Designing a minibinder against a bacterial SGNH esterase

A tryptophan sat near the end of a greasy helical stretch of the target, flanked by leucines, valines and a few arginines. That stretch and some neighboring patches formed the binding site on an SGNH hydrolase-type esterase domain-containing protein from Actinomycetota. All structures and binding effects described here were computed, and none was tested experimentally.

The target: MTVSHPFTRYVAIGDSLSEGIGDPGPTGGHRGWADRFAEILAETQPGLTYGNLAVRGKTSAQIRADQLGPALALRPDLVTVTAGMNDVVRPRYDPEAVAANIEETFARLTASGARVATMTFPDLGKISPVARRVRPRILDLNARLRDLASRYEVALLDLFPLPFTADPRMWSDDRLHASPTGHARIAAGMAHTFALPGHATWSRPLPPTTRVPTLKALGADLRWTVDHVGPWAWRRLRGHTPGDGFTAKRPVPGPVRPQHVG

The starting binder, 82 residues long: DKESLDNLSEEEFKELVKEIVAEELAKFKKEIEEEGIEDDSDEFIAHYPALNQAVLARIFKVAAERSKKGEEFRELYEFFSQ

Predicted structure:
Amino acid sequence: MTVSHPFTRYVAIGDSLSEGIGDPGPTGGHRGWADRFAEILAETQPGLTYGNLAVRGKTSAQIRADQLGPALALRPDLVTVTAGMNDVVRPRYDPEAVAANIEETFARLTASGARVATMTFPDLGKISPVARRVRPRILDLNARLRDLASRYEVALLDLFPLPFTADPRMWSDDRLHASPTGHARIAAGMAHTFALPGHATWSRPLPPTTRVPTLKALGADLRWTVDHVGPWAWRRLRGHTPGDGFTAKRPVPGPVRPQHVG
Amino acid sequence: DKESLDNLSEEEFKELVKEIVAEELAKFKKEIEEEGIEDDSDEFIAHYPALNQAVLARIFKVAAERSKKGEEFRELYEFFSQ
Repeated sequence: MTVSHPFTRYVAIGDSLSEGIGDPGPTGGHRGWADRFAEILAETQPGLTYGNLAVRGKTSAQIRADQLGPALALRPDLVTVTAGMNDVVRPRYDPEAVAANIEETFARLTASGARVATMTFPDLGKISPVARRVRPRILDLNARLRDLASRYEVALLDLFPLPFTADPRMWSDDRLHASPTGHARIAAGMAHTFALPGHATWSRPLPPTTRVPTLKALGADLRWTVDHVGPWAWRRLRGHTPGDGFTAKRPVPGPVRPQHVG
Repeated sequence: DKESLDNLSEEEFKELVKEIVAEELAKFKKEIEEEGIEDDSDEFIAHYPALNQAVLARIFKVAAERSKKGEEFRELYEFFSQ
């Protein structure tokens, strides 16, 4: 490896995507795109330290309130921020408040001297009936993310227009969390966003598969509703939220094994 | 007025959702038959989004109406019934 990057202290903040839900690690934890991205960074920066403060279920307000201060205290030179999907899918959606929380997060991180990166949400309406119904909220949030990223010079991985993100193999059975394949592609996409070598083809279509018949696809959607929406609604009726009782997986930054350890 | 949902187990609530799905599917099949639409046709596929939306709306309606903590589901019901 002859190309290096300037980053030595990486911190991820956000929700279940950055926690890595859907991508089990070898020791039973969550790996995910942020771990994979840190491994890529370590290929040319072996001294890289990596922390991850992301917790499932957190809204933009909770990320700002609970993760931003601790992230700043770690004095990172690179921060990735994933926020907004948990806001979009709630009964009450306030786009001005969501944008303000993300803006404060971007503003304070960039003012500290850290390089900041974020991503838009893919067109999840193509894979989830719930996401399909809230698609106007996803479009609005993505427009605000693009605007904020431009105004604060935040690096942006724009997933929304990319057709491969609609492939079901990118997603776990719950149609909410990325699969191991999805996490790997997102990590490669972020690496490409920073011009790291070896990731130029990250957005290619997945290999072709046998088409699923229409009646089988409909049956799968109905089973999905029973298996995932029902239990989610039941937990909400009992006052449970996904993030309650969970803490960050990497609150203390530490070394990372390079992805291509030989 | 049906039994309150406040004391249902997760499995009992899942069974209620299965009943909702079965009822909405039966209504959908009846409508398809009355319109002369063939199974697996492109026209059949075009009605598919309405079935999913109706199932989601019914789940949220039942939650809003039959639970002390269902108020937040009223907004979801209104949203998915449009």

The binder's first helix lay along the target from Leu222 to that tryptophan, Trp234. Its second reached Leu218 and Pro129, and its third met Pro91 and Arg133. Every mutation was made in the binder, and all target residues mentioned below are numbered 89 or higher.

The first variant combined D40N and L76M. The binder's Asp40 had packed against Leu215 and hydrogen bonded to its backbone, while Leu76 rested on Pro91. With these mutations, predicted binding came out about equal to the start. Asn40 hydrogen bonded to Thr214 instead, and the longer Met76 reached Trp232 as well as Pro91. The new contacts brought no evident benefit, and the starting design stayed.

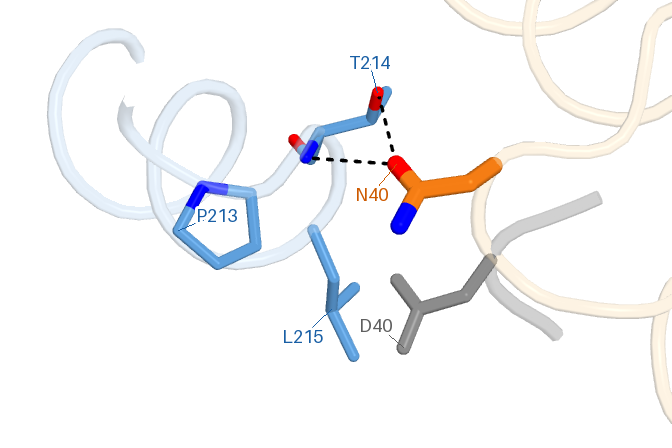
D40N beside the target's Pro213, Thr214 and Leu215, with the old side chain gray, the new one orange and target residues blue. In every panel, a dashed line is a polar contact in that particular model; the text goes by what most predictions agree on, which may be fewer bonds.

Next came K14F and L56F. Lys14 had lain against Val226 and formed a salt bridge with Asp227, and Leu56 had nestled among Pro129, Val130 and Val229. By the model's reckoning, this variant was a far weaker binder than the start. It could not be placed reliably on the target, leaving no contacts to interpret. A rigid ring may have been too bulky for the leucine's space, though either mutation could have been responsible.

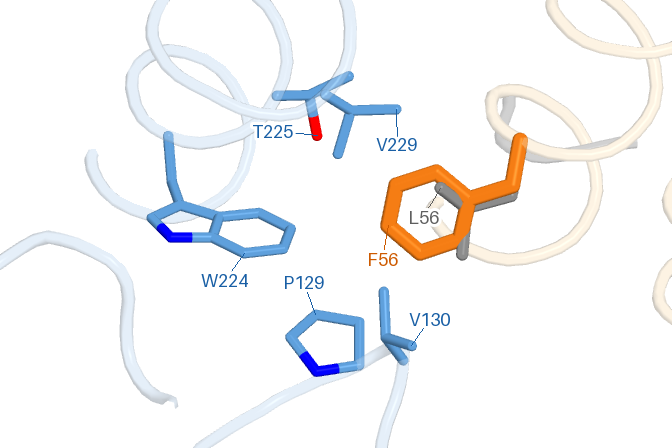
L56F with the target's Pro129, Val130, Trp224, Thr225 and Val229.

F13L was paired with G70F. Phe13 had covered the target's Gly230, Ala233, Trp234 and Leu237, while Gly70 only grazed Leu237. When assessed, the variant was predicted to underperform the start. Leu13 kept only Ala233 and Trp234, and Phe70 found no lasting partner. Glycine and alanine leave a hollow on a helix surface, which leucine probably filled less well than a ring. Replacing the flexible Gly70 may also have hurt.

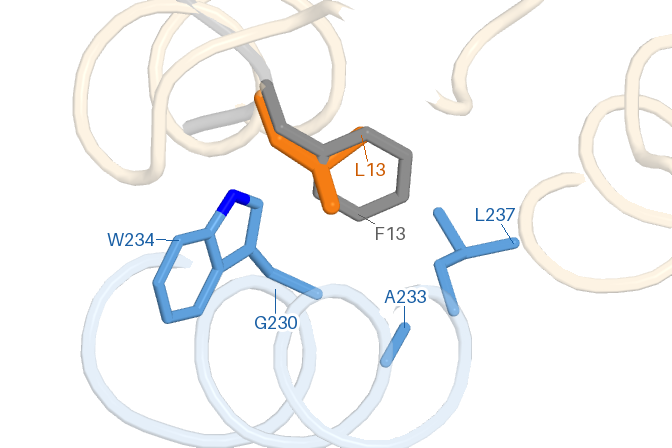
F13L with the target's Gly230, Ala233, Trp234 and Leu237.

E10L and S67V replaced a glutamate that lay on Trp234 and paired with Arg235, and a loop serine that brushed Leu237. Predicted affinity after these mutations was sharply reduced. No trustworthy bound arrangement emerged, so the cause was uncertain. Leucine could not have kept the salt bridge, and the branched valine may have suited the binder's loop poorly.

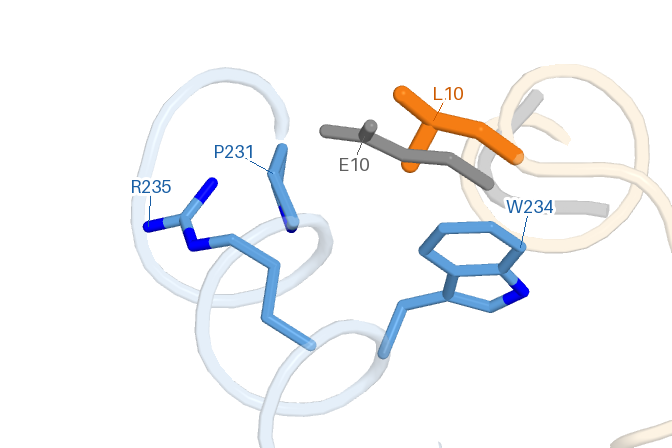
E10L with the target's Pro231, Trp234 and Arg235.

Another variant carried Q53F and F79L. Gln53 had scarcely reached the target's Arg133, whereas Phe79 contacted Arg133, Val134 and Arg137 and made a backbone hydrogen bond to Arg133. With this pair, modeled binding came out stronger than for the start. Phe53 lay against Arg132 and Arg133, while Leu79 kept only its packing on Arg133. Aromatic rings sit well against arginine side chains, which may have helped, but the credit could not be divided. Both mutations were carried forward.

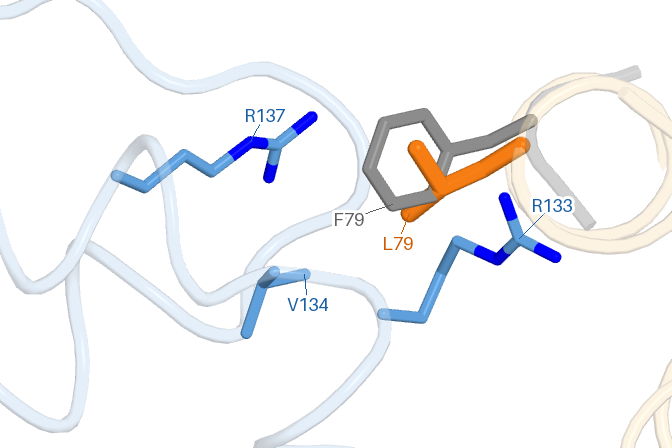
F79L with the target's Arg133, Val134 and Arg137.

F53V and E75V changed that new phenylalanine and a glutamate that rested on Pro91 and Arg92, forming a salt bridge with the latter. The model judged this variant a weaker binder than the best design so far. Val53 hardly reached Arg133, and Val75 kept the packing without the charge pairing. Losing either the ring or the salt bridge could have explained the drop.

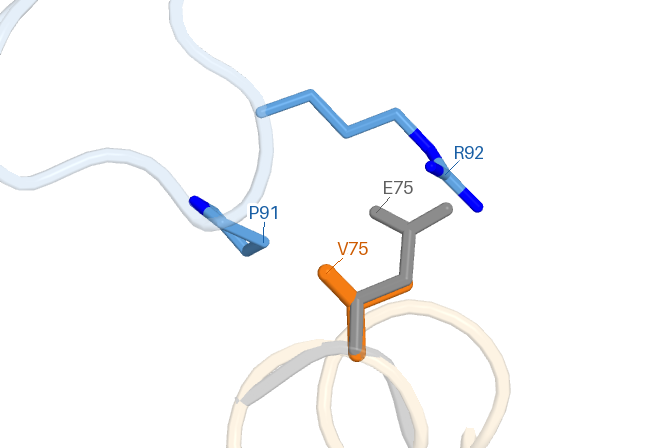
E75V with the target's Pro91 and Arg92.

Y48K was tried with F53N. Tyr48 had packed on Leu218 and hydrogen bonded to Asp221 and the backbone of Ala217 and Leu218, while Phe53 lay against its two arginines. In the assessment, the variant was expected to perform like the best design so far. Lys48 retained only the Leu218 contact, and Asn53 barely met Arg133. Neither ring appeared essential, unless opposing effects had canceled. The pair was not kept.

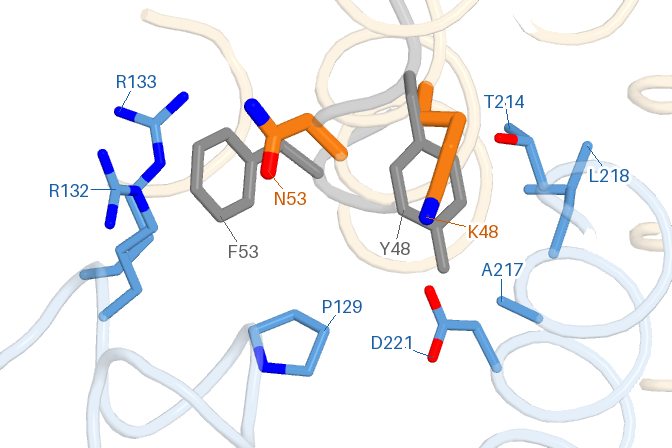
Y48K and F53N with the target's Pro129, Arg132, Arg133, Thr214, Ala217, Leu218 and Asp221.

Y48K was then combined with L76Y, replacing the same tyrosine and a leucine that by now touched both Pro91 and Trp232. Computed affinity after these mutations was improved. Lys48 lay along Leu218 and this time formed a salt bridge with Asp221. Tyr76 kept the leucine's partners and added a hydrogen bond to the backbone of Val89, something methionine had not offered. A ring tipped with a hydroxyl plausibly suited this partly greasy, partly polar spot, although the lysine may have contributed too. Both were carried forward.

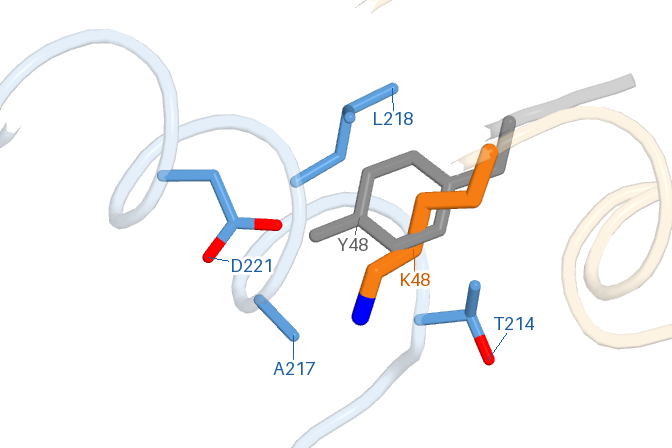
Y48K with the target's Thr214, Ala217, Leu218 and Asp221.

S9N and F53Q altered a serine whose backbone hydrogen bonded to Trp234, and the ring lying on Arg132 and Arg133. With them, predicted binding came out level with the best design so far. Asn9 only skimmed Trp234, while the restored Gln53 touched Arg133 and hydrogen bonded to the backbone of Pro129. The pair was set aside, but it again suggested that position 53 could take a polar amide in place of a ring.

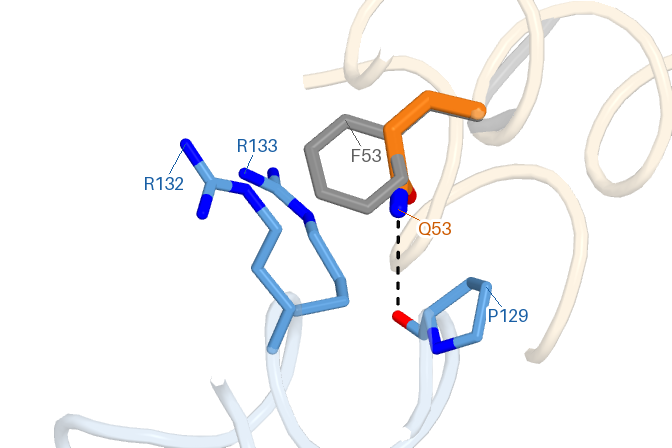
F53Q with the target's Pro129, Arg132 and Arg133.

K18E came with F80L. Lys18 had leaned on the target's Val226, and Phe80 on Val130 and Arg133. By the model's estimate, this variant was a much weaker binder than the best design so far. Glu18 still touched Val226, but the nearby salt bridge from Lys14 to Asp227 disappeared. Leu80 stayed on Arg133, adding a backbone hydrogen bond, and lost Val130. An acid near Asp227 may have been repelled, or the smaller leucine may have left a gap.

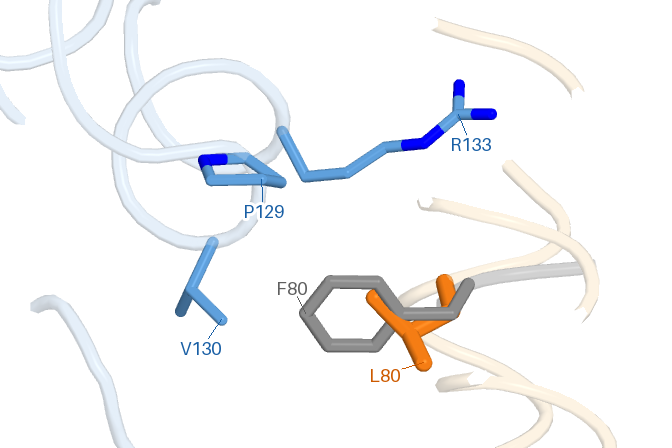
F80L with the target's Pro129, Val130 and Arg133.

F13W and K14V changed the ring in the hollow beside Trp234 and the lysine paired with Asp227. On assessment, the variant was predicted to match the best design so far, and it was not adopted. Trp13 covered Gly230, Ala233 and Trp234 and hydrogen bonded to the backbone of Gly230, though it missed Leu237. Val14 touched Pro231. The hollow seemed to accept a larger ring, and the salt bridge looked dispensable.

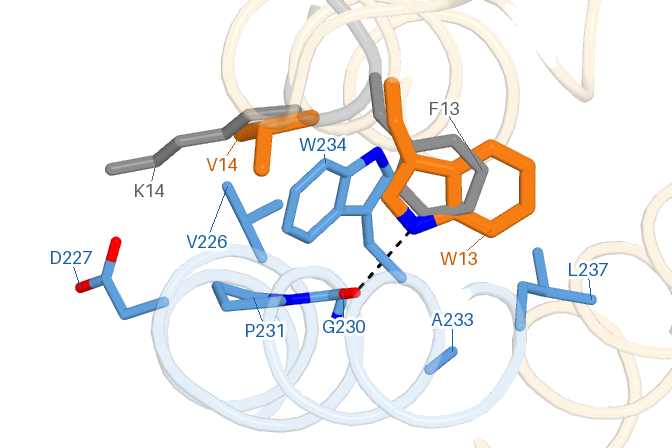
F13W and K14V with the target's Val226, Asp227, Gly230, Pro231, Ala233, Trp234 and Leu237.

F44I was paired with V55T. Phe44 had rested on Thr214 and Leu215, and Val55 lay just within reach of Leu222 and Thr225. Modeled affinity after these mutations was essentially unchanged. Ile44 kept only Thr214, and Thr55 remained as marginal as the valine. Neither position appeared demanding, and both original residues stayed.

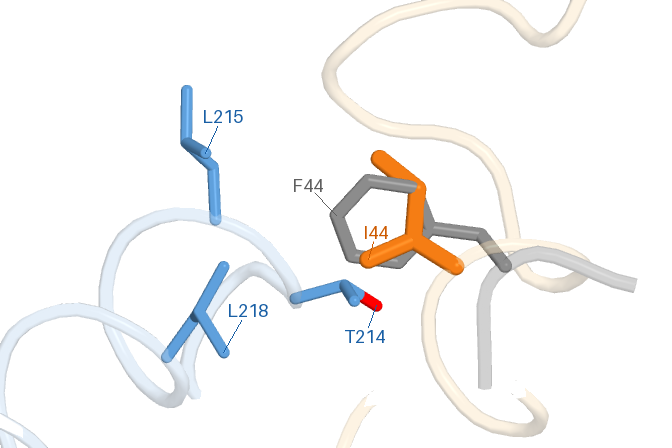
F44I with the target's Thr214, Leu215 and Leu218.

I45Y and Y76V replaced an isoleucine on Thr214 and the tyrosine spanning Val89, Pro91 and Trp232. With these mutations, computed binding came out weaker than for the best design so far. Tyr45 still touched Thr214, but Val76 reached only Pro91. Losing the hydrogen bond and the Trp232 contact was the likelier cause, consistent with the earlier gain when Tyr76 arrived, though I45Y was never tested alone.

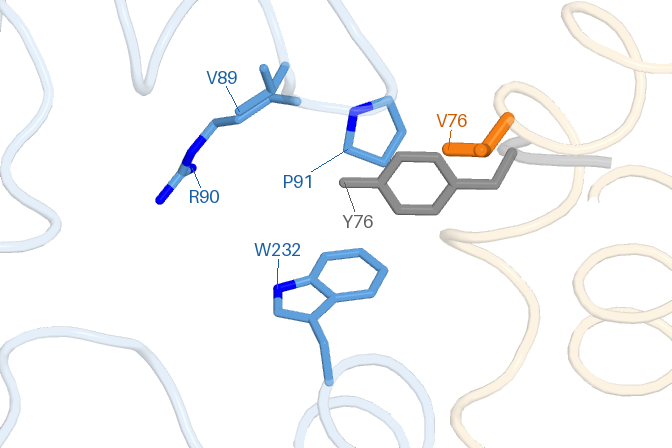
Y76V with the target's Val89, Arg90, Pro91 and Trp232.

K14H and K69S replaced two lysines, one at Val226 and Asp227, the other against Leu237. The model rated this variant about as good a binder as the best design so far, which was retained. His14 only brushed Val226, Ser69 made no steady contact, and the binder's opening loop lost backbone hydrogen bonds to Trp234 and Arg238. Lys14 had now been replaced twice without a net penalty, which shifted suspicion for the earlier K14F and L56F result toward Phe56.

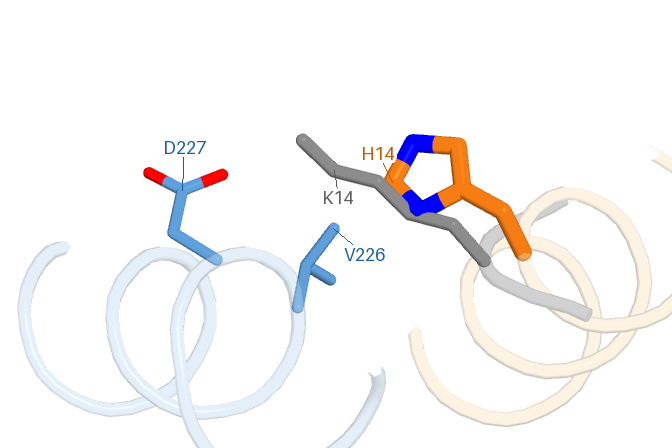
K14H with the target's Val226 and Asp227.

D39V was combined with P49D. Asp39 had sat in a loop at the fringe of Leu215, and Pro49 had touched Arg132. When assessed, the variant was predicted to outperform the best design so far. Val39 barely met Thr214, while Asp49 kept the contact with Arg132 and added a salt bridge. That pairing was the most apparent explanation, especially with the binder's positive Lys48 next door, but the two mutations were not separated. Both were kept.

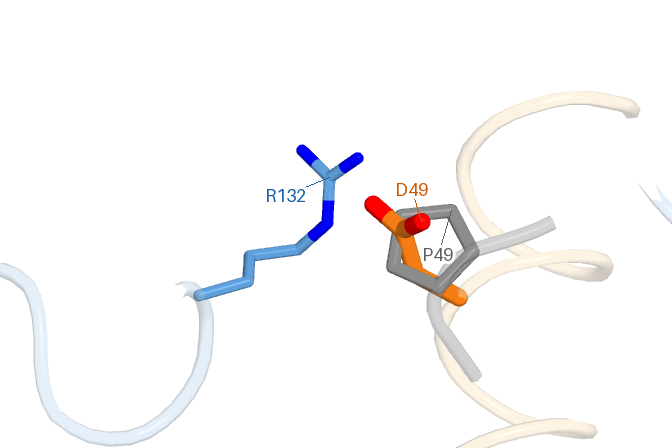
P49D with the target's Arg132.

That variant was the best overall. It carried D39V, Y48K, P49D, Q53F, L76Y and F79L, had a confidently modeled interface, and was predicted to bind far better than the start.

Its sequence: DKESLDNLSEEEFKELVKEIVAEELAKFKKEIEEEGIEVDSDEFIAHKDALNFAVLARIFKVAAERSKKGEEFREYYELFSQ

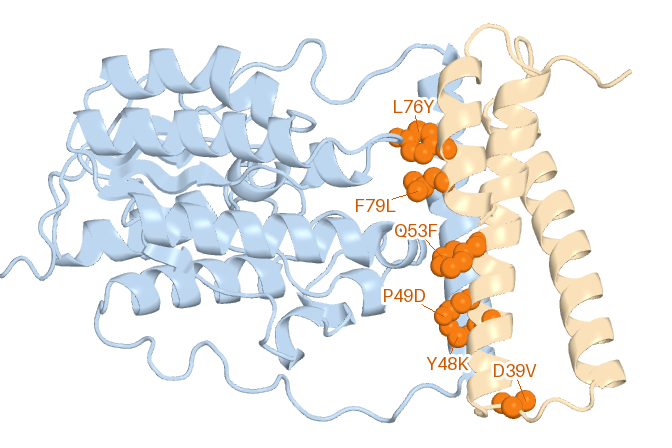
The final complex, with the target pale blue, the binder pale orange and side chains that differ from the start as orange spheres.

The predictions favored a greasy core edged with matched charges. In the binder, that meant an aromatic ring at position 13 beside the target's Trp234, leucine at 56 against Val229, and phenylalanine at 80 on Val130 and Arg133. Tyrosine at 76 supplied both packing on Pro91 and Trp232 and a hydrogen bond to Val89. Around the rim, the favored design set lysine at 48 against Asp221, aspartate at 49 against Arg132, and glutamate at 75 against Arg92. Positions 14, 40, 44, 55 and 69 tolerated some change, and 53 accepted a ring or an amide.

Predicted binding fell in variants that shrank the side chains at 13, 76 or 80, enlarged Leu56, put an acid at 18, or made Glu10 or Glu75 hydrophobic. Because mutations always came in pairs, each of these was a reason for caution rather than an isolated cause.